Q: The target is the medium/long-chain acyl-CoA thioesterase YigI from a Desulfobacterales bacterium: MGNYMALALSFSLPHGSIRMEITQKIMDMLNDNPLYKTLGIKIMEAGQGKACSRLKPDEKLCWPFPGQPHGGVLFTQMDATMAWAVFSELDEKYNCATIHLGIDYTAPAKGNSFTCSARVTHRTGRLSFVRAEIHGMNRQLLAMGQATFRVISADLKMTGMSMKGR

The starting binder is a nanobody: EVQLQASGGGFVQPGGSLRLSCAASGSTSNILAIGWFRQAPGKEREFVSAIDIGWDDTSYYADSVKGRFTISRDNSKNTVYLQMNSLRAEDTATYYCAPIGPFPSDREYDYWGQGTQVTVSS

Predicted structure:
């Protein structure tokens, strides 16, 4: 558990250049996540309080009607991406948990690929505040959100909101 | 920083074909995809096609061009191609290639370069 978080955070250390091959190998291991694979979510990068994901939703699992995924699938993409933005600033002894996430859906989510970008905007005490957006392939804004995360001891992350479970 | 240059436009009759090229220079390490967009006079710029960079080679198409256009990538030449078949008058536009980045709100990927004109006319 702590080793995965420490490895992710180590790959986000300063740089001028992130070691993309090493980061990609760690991202591939963390993306081997049943929830992400079921919904078609992949974390593409995480570091320095920022993260990006892609969503290629399975039409049979994610679309209540033809043409667009359920809003909850986009919510899940956003929550996961925000968590990775927070984790990218933590050393190995910490984890995080979502306290609140609000999402505004700004346009119909047409298409079959969606990009979520998240960044930590503020930290105070054990709270991290995060903003995120979801865009379609045409660069149209489809959703925006903000969240509050609590930084916790890695020993306390045992419910399904941990980085391993996200 | 990546720089993209579109070329290959021209005049063509309806039903004809044309291949556009998007030559990339500089680093592509910070982009997710390369996309083709088009803008006809008096209309908003619209998405045409895109191809993933780095994750896989998945291709994406607007409904209006599916089955007629094919996007491809030649990594040895750092070039993305858009093969346009069965062209119609409504395909007339200036075509642009542009990066699709991970953080659109930063606007660091919000530049279009010069486009290439495609005119479909009988």
């Amino acid at each position: 558990m702590g080793n995965y978080m420490a490895l992710a955070l180590s790959f986000s250390l300063p740089h001028g250049s992130i070691r993309m091959e090493i980061t990609q190998k760690i991202m591939d291991m963390l993306n081997d996540n049943p929830l992400y694979k079921t919904l078609g979510i992949k974390i593409m990068e995480a570091g320095q309080g920022k993260a990006c994901s892609r969503l290629k939703p399975d039409e049979k699992l994610c679309w209540p009607f033809p043409g667009q995924p359920h809003g909850g699938v986009l919510f899940t993409q956003m929550d996961a991406t925000m968590a990775w933005a927070v984790f990218s600033e933590l050393d190995e002894k910490y984890n995080c948990a979502t306290i609140h996430l609000g999402i505004d859906y700004t346009a119909p989510a047409k298409g079959n690929s969606f990009t979520c970008s998240a960044r930590v905007t503020h930290r105070t005490g054990r709270l991290s505040f995060v903003r995120a957006e979801i865009h379609g392939m045409n660069r149209q804004l489809l959703a925006m959100g903000q969240a509050t995360f609590r930084v916790i001891s890695a020993d306390l992350k045992m419910t399904g909101m941990s980085m391993k479970g996200r | 920083e990546v720089q993209l240059q579109a070329s290959g436009g021209g005049f063509v009759q309806p039903g004809g074909s044309l291949r556009l090229s998007c030559a990339a220079s500089g680093s592509t390490s910070n982009i997710l995809a390369i996309g083709w967009f088009r803008q006809a006079p008096g209309k908003e710029r619209e998405f045409v096609s895109a191809i993933d960079i780095g994750w896989d080679d998945t291709s994406y198409y607007a409904d209006s061009v599916k089955g007629r256009f094919t996007i491809s990538r030649d990594n040895s030449k750092n070039t993305v191609y858009l093969q346009m078949n069965s062209l119609r008058a409504e395909d007339t536009a200036t075509y642009y290639c542009a990066p699709i980045g991970p953080f659109p709100s930063d606007r660091e990927y919000d530049y279009w370069g010069q486009g290439t004109q495609v005119t479909v006319s009988s």

Where does it sit?

A: On strands and loops where target M44, C52 and M137 offer nonpolar surface among basic K50, R54, K56, R119 and R139 and acidic E45 and E133. Numbering is sequential along each chain, not by an antibody scheme. All structures and effects here are predictions, untested by experiment.

Q: What do D52I, D56K and D106W do to the nanobody?

A: The modelled interface deteriorates sharply, and no reliable pose emerges. These aspartates form salt bridges from CDR2 to target R54 and K56, and from CDR3 to target K50 and R119. Removing them probably spoils the charge match.

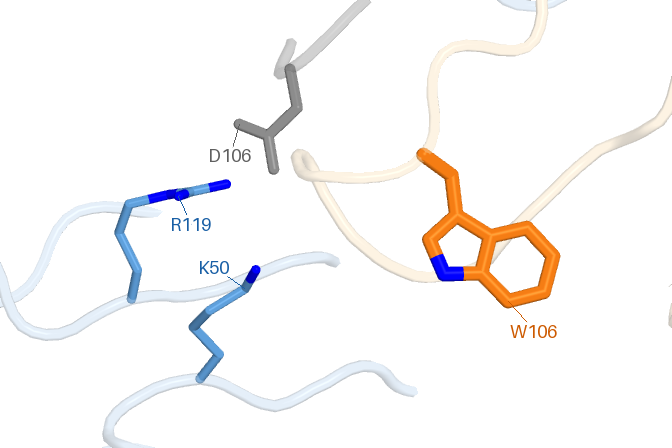
D106W laid onto the earlier pose near target K50 and R119, with the old side chain gray, the new orange and target residues blue. These views use one predicted model apiece and draw its polar contacts as dashes; some don't hold up in repeat predictions, and the text doesn't count them.

Q: And F103W, in CDR3?

A: The interface deteriorates. Phenylalanine rests against target K50, A51, C52 and S117; tryptophan keeps only K50 and S117, and nearby binder D106 loses its bridge to K50. The bigger ring may displace the loop.

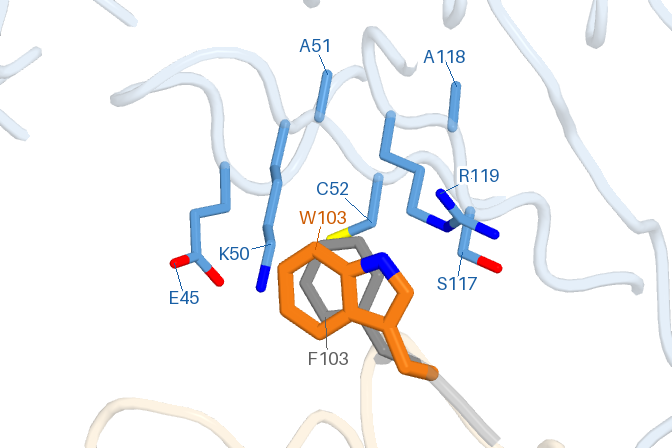
F103W beside target K50, A51, C52 and S117.

Q: What about D56N, T58Y and Y109S?

A: A large deterioration follows, with no dependable pose. Binder D56 and T58 normally hold target K56 by a salt bridge and a hydrogen bond, likely greater losses than Y109's faint contact with target R139.

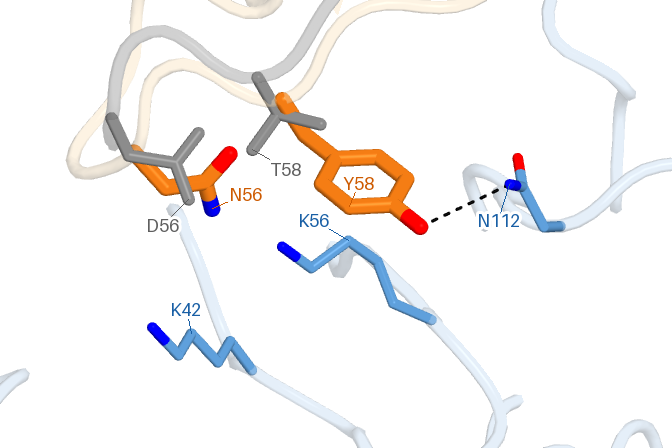
T58Y and D56N near target K42, K56 and N112.

Q: How do T58S and S105D fare?

A: The modelled interface improves, making this mutant the current lead. Serine 58 preserves the hydrogen bond to target K56, while position 105 in CDR3 gives up its bond to target E133. The contacts do not explain the gain.

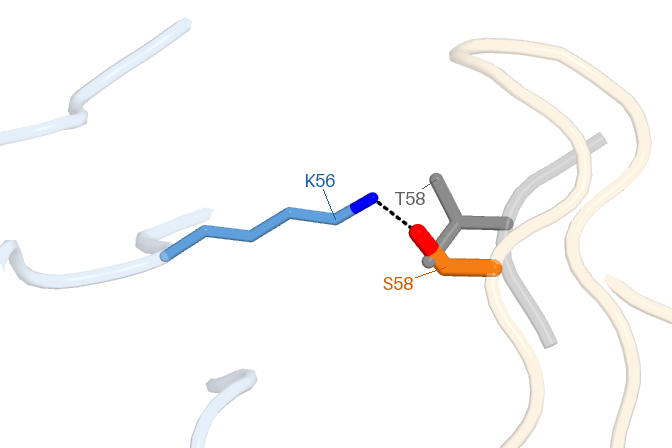
T58S beside target K56.

Q: What does P102K do on that background?

A: It improves the interface and is carried forward. Lysine retains proline's contact with target C52 and adds a salt bridge to target E45, the likely benefit. Binder L32 and I100 also gain packing, although binder E108 loses a bridge to target R139.

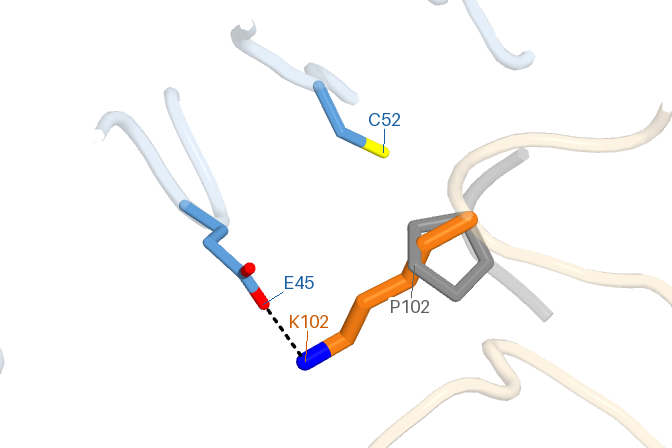
P102K with target E45 and C52.

Q: And A33I, I100M and K102F?

A: The interface deteriorates badly. Binder I33 in CDR1 and F102 gain packing around target R54, but the bridge to target E45 disappears and M100 only grazes target M137. Extra nonpolar contact apparently cannot compensate.

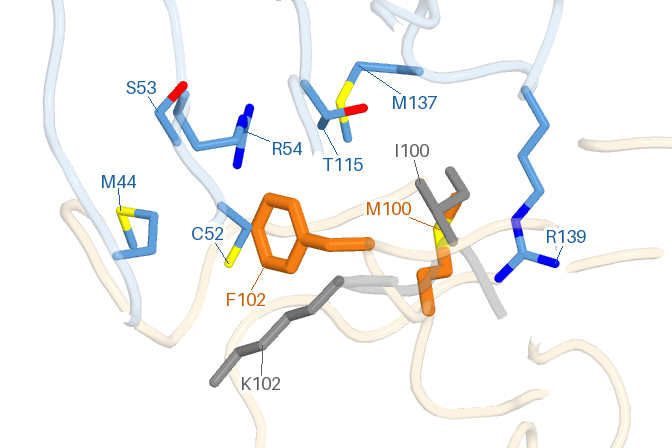
K102F and I100M near target M44, C52, R54 and M137.

Q: What happens with D56E and S58R in CDR2?

A: The modelled interface deteriorates. Glutamate still pairs with target K56, but arginine replaces serine's hydrogen bond with a positive charge beside that lysine. Repulsion is a plausible cause.

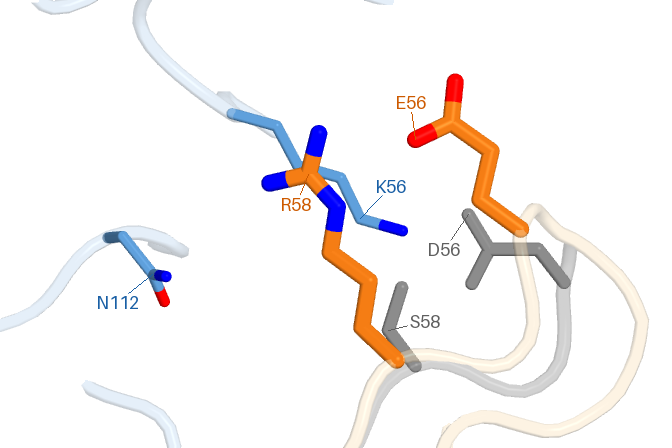
S58R and D56E near target K56 and N112.

Q: How about L32F, A98L and E108D?

A: The interface improves, and this mutant becomes the current lead. In CDR1, F32 covers target M44, C52, R54 and T115 as leucine does, perhaps more fully. In CDR3, L98 lies against target R139, which alanine scarcely reaches, while position 108 still has no stable contact. No single mutation can take the credit.

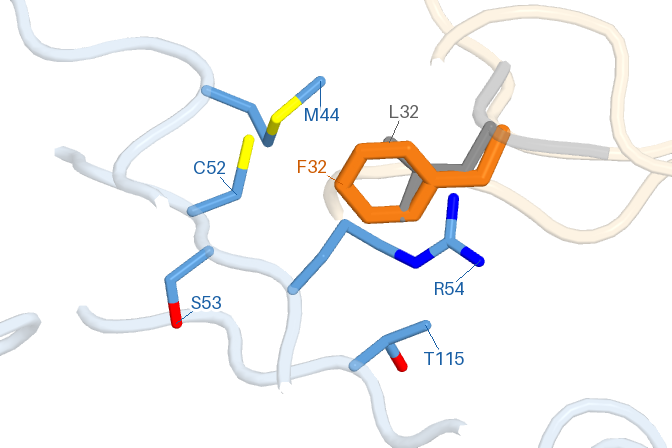
L32F against target M44, C52, R54 and T115.

Q: What of L98E, F103R and P104G, all in CDR3?

A: The deterioration is large. E98 gains a salt bridge to target R139, but R103 only skims the phenylalanine's site, and glycine loses proline's contact with target H135. Lost packing and a floppier loop probably outweigh the new bridge.

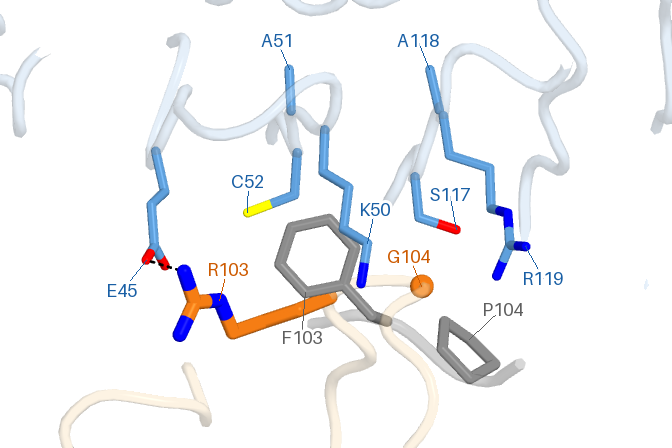
F103R and P104G near target K50, A51 and S117.

Q: And F32L with F103V?

A: The modelled interface deteriorates steeply. Valine reaches only target K50, and both positions lose target C52. A short, branched side chain seems unable to span the surface that F103 covers.

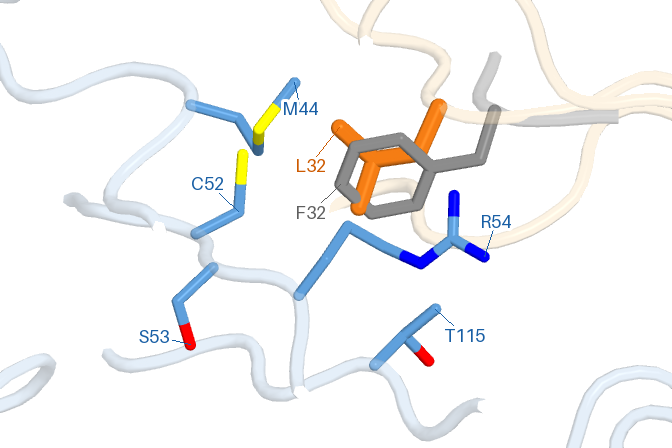
F32L near target M44, C52, R54 and T115.

Q: What comes of D52Q, F103N and D106Y?

A: A severe deterioration, leaving no trustworthy pose. The mutations remove the ring at 103 and the charges that pair with target R54, K50 and R119, so their individual costs cannot be separated.

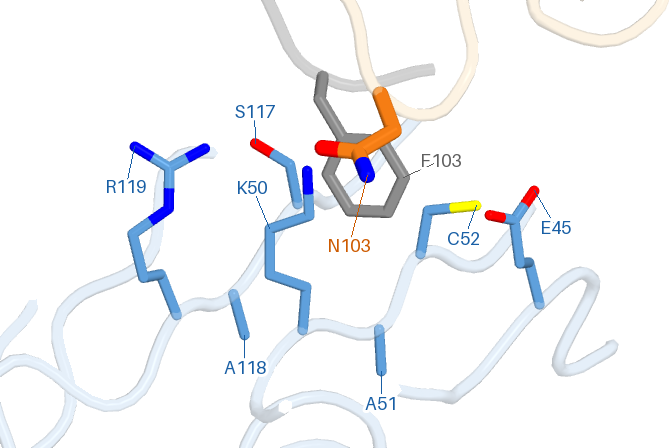
F103N laid onto the earlier pose beside target K50, A51, C52 and S117.

Q: How about F32Q, D52Q and P99D?

A: Again the interface deteriorates greatly, and the binder cannot be placed reliably. Target R54 stands to lose both a neighbouring ring and an acidic partner. Proline 99 bonds to target R139 through its backbone, so the effect of aspartate there is unclear.

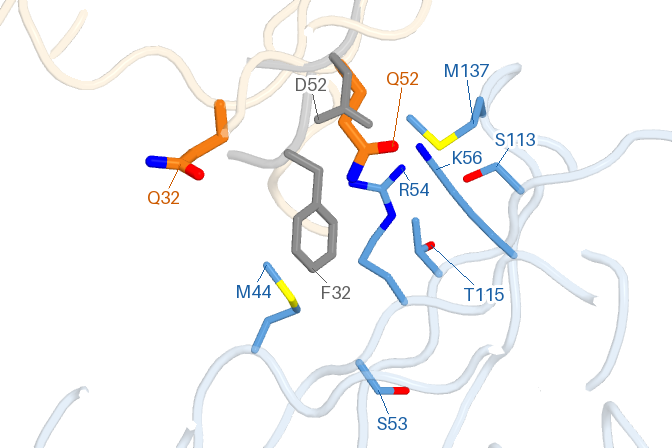
F32Q and D52Q laid onto the earlier pose near target M44, R54 and K56.

Q: What do K102T and F103Y do?

A: They make the interface deteriorate markedly. Threonine keeps target C52 but forfeits the bridge to target E45. Tyrosine trades target S117 for E45, perhaps shifting to accommodate its hydroxyl. Either mutation could contribute.

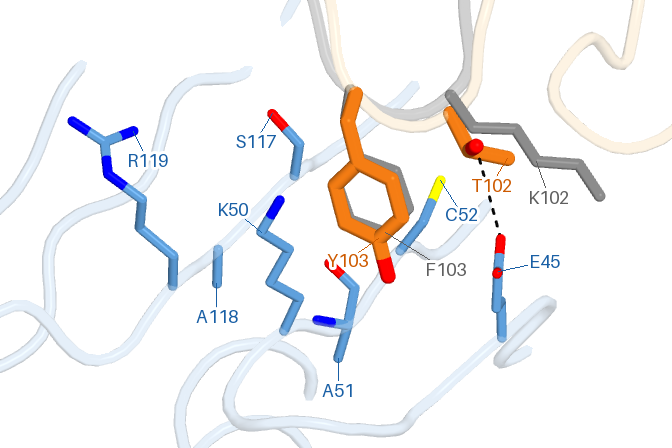
F103Y and K102T near target E45, K50, C52 and S117.

Q: And F32Y, P104F and Y109H?

A: The modelled interface deteriorates heavily. Positions 32 and 104 keep their partners, but H109 makes only marginal contact with target R139, and binder P99 loses its backbone hydrogen bond there. That disturbance may account for part of the drop.

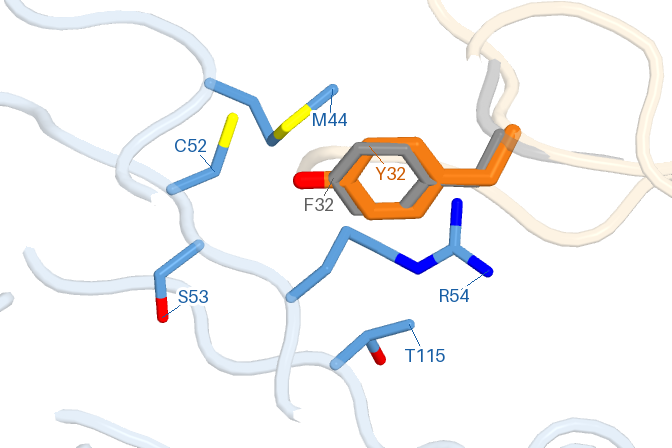
F32Y against target M44, C52, R54 and T115.

Q: What about P99Q alone?

A: The interface is essentially unchanged, and the current lead keeps proline. Glutamine makes the same hydrogen bond to target R139, presumably because that bond needs only the backbone.

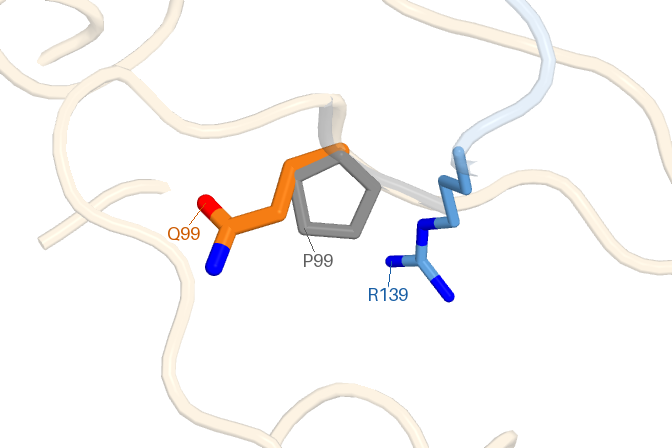
P99Q beside target R139.

Q: How do F32L, P104M and D106N turn out?

A: The interface deteriorates. L32 loses target C52, and M104 merely brushes target H135. N106 finds target E133 and L141 but, being neutral, cannot keep the salt bridges to target K50 and R119, probably a poor exchange.

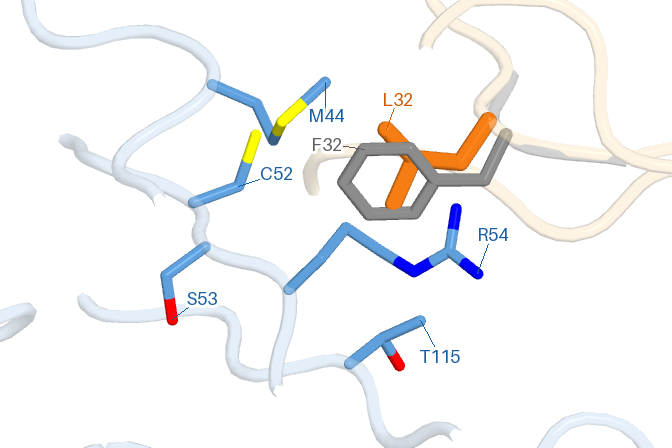
F32L beside target M44, C52 and T115.

Q: And F32L, K102I and P104K?

A: Here the deterioration is large. L32 keeps the same partners, but I102 leaves target E45 and C52, and K104 swaps packing against target H135 for a backbone hydrogen bond to target E133. This suggests CDR3 is the main source of trouble.

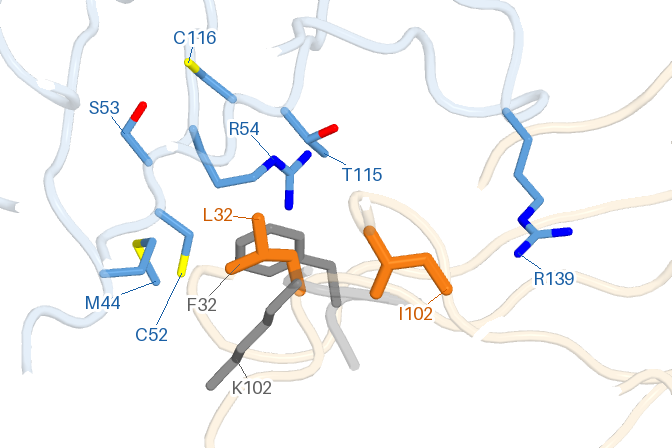
F32L and K102I with target M44, C52, R54 and R139.

Q: What about F32L, S58T and D105S?

A: The modelled interface deteriorates with these starting residues restored. Positions 32 and 58 keep their contacts, and S105 bonds to target R119 where D105 sits near the like-charged target E133. That looks favorable, so the contacts leave the result unexplained.

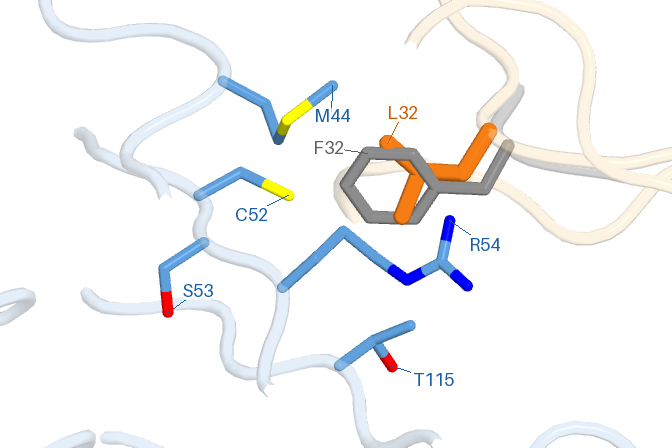
F32L alongside target M44, C52, R54 and T115.

Q: Which design is best overall?

A: The one carrying L32F, T58S, A98L, P102K, S105D and E108D, whose interface is confidently predicted and much improved over the start: EVQLQASGGGFVQPGGSLRLSCAASGSTSNIFAIGWFRQAPGKEREFVSAIDIGWDDSSYYADSVKGRFTISRDNSKNTVYLQMNSLRAEDTATYYCLPIGKFPDDRDYDYWGQGTQVTVSS

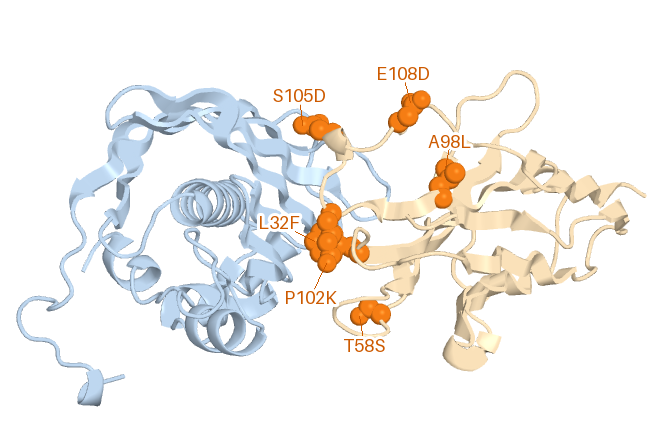
The final complex, with the target pale blue, the binder pale orange and side chains that differ from the start as orange spheres.

Q: What does this target want from a binder?

A: The predictions favor matched charges: binder D52, D56 and D106 facing target R54, K56 and the K50/R119 pair, respectively, and lysine at 102 facing target E45. They favor phenylalanine at binder 103, over target K50, A51, C52 and S117. Single mutations support the choices at 102 and 103.

With evidence only from combined mutations, they also favor binder F32 over target M44 and C52, a small hydroxyl side chain at 58, leucine at 98 and tyrosine at 109 against target R139, and proline at 104. Binder position 99 tolerates glutamine.

They argue against removing the paired aspartates, putting positive charge beside target K56, resizing the ring at 103, or trading the lysine at 102 for nonpolar bulk.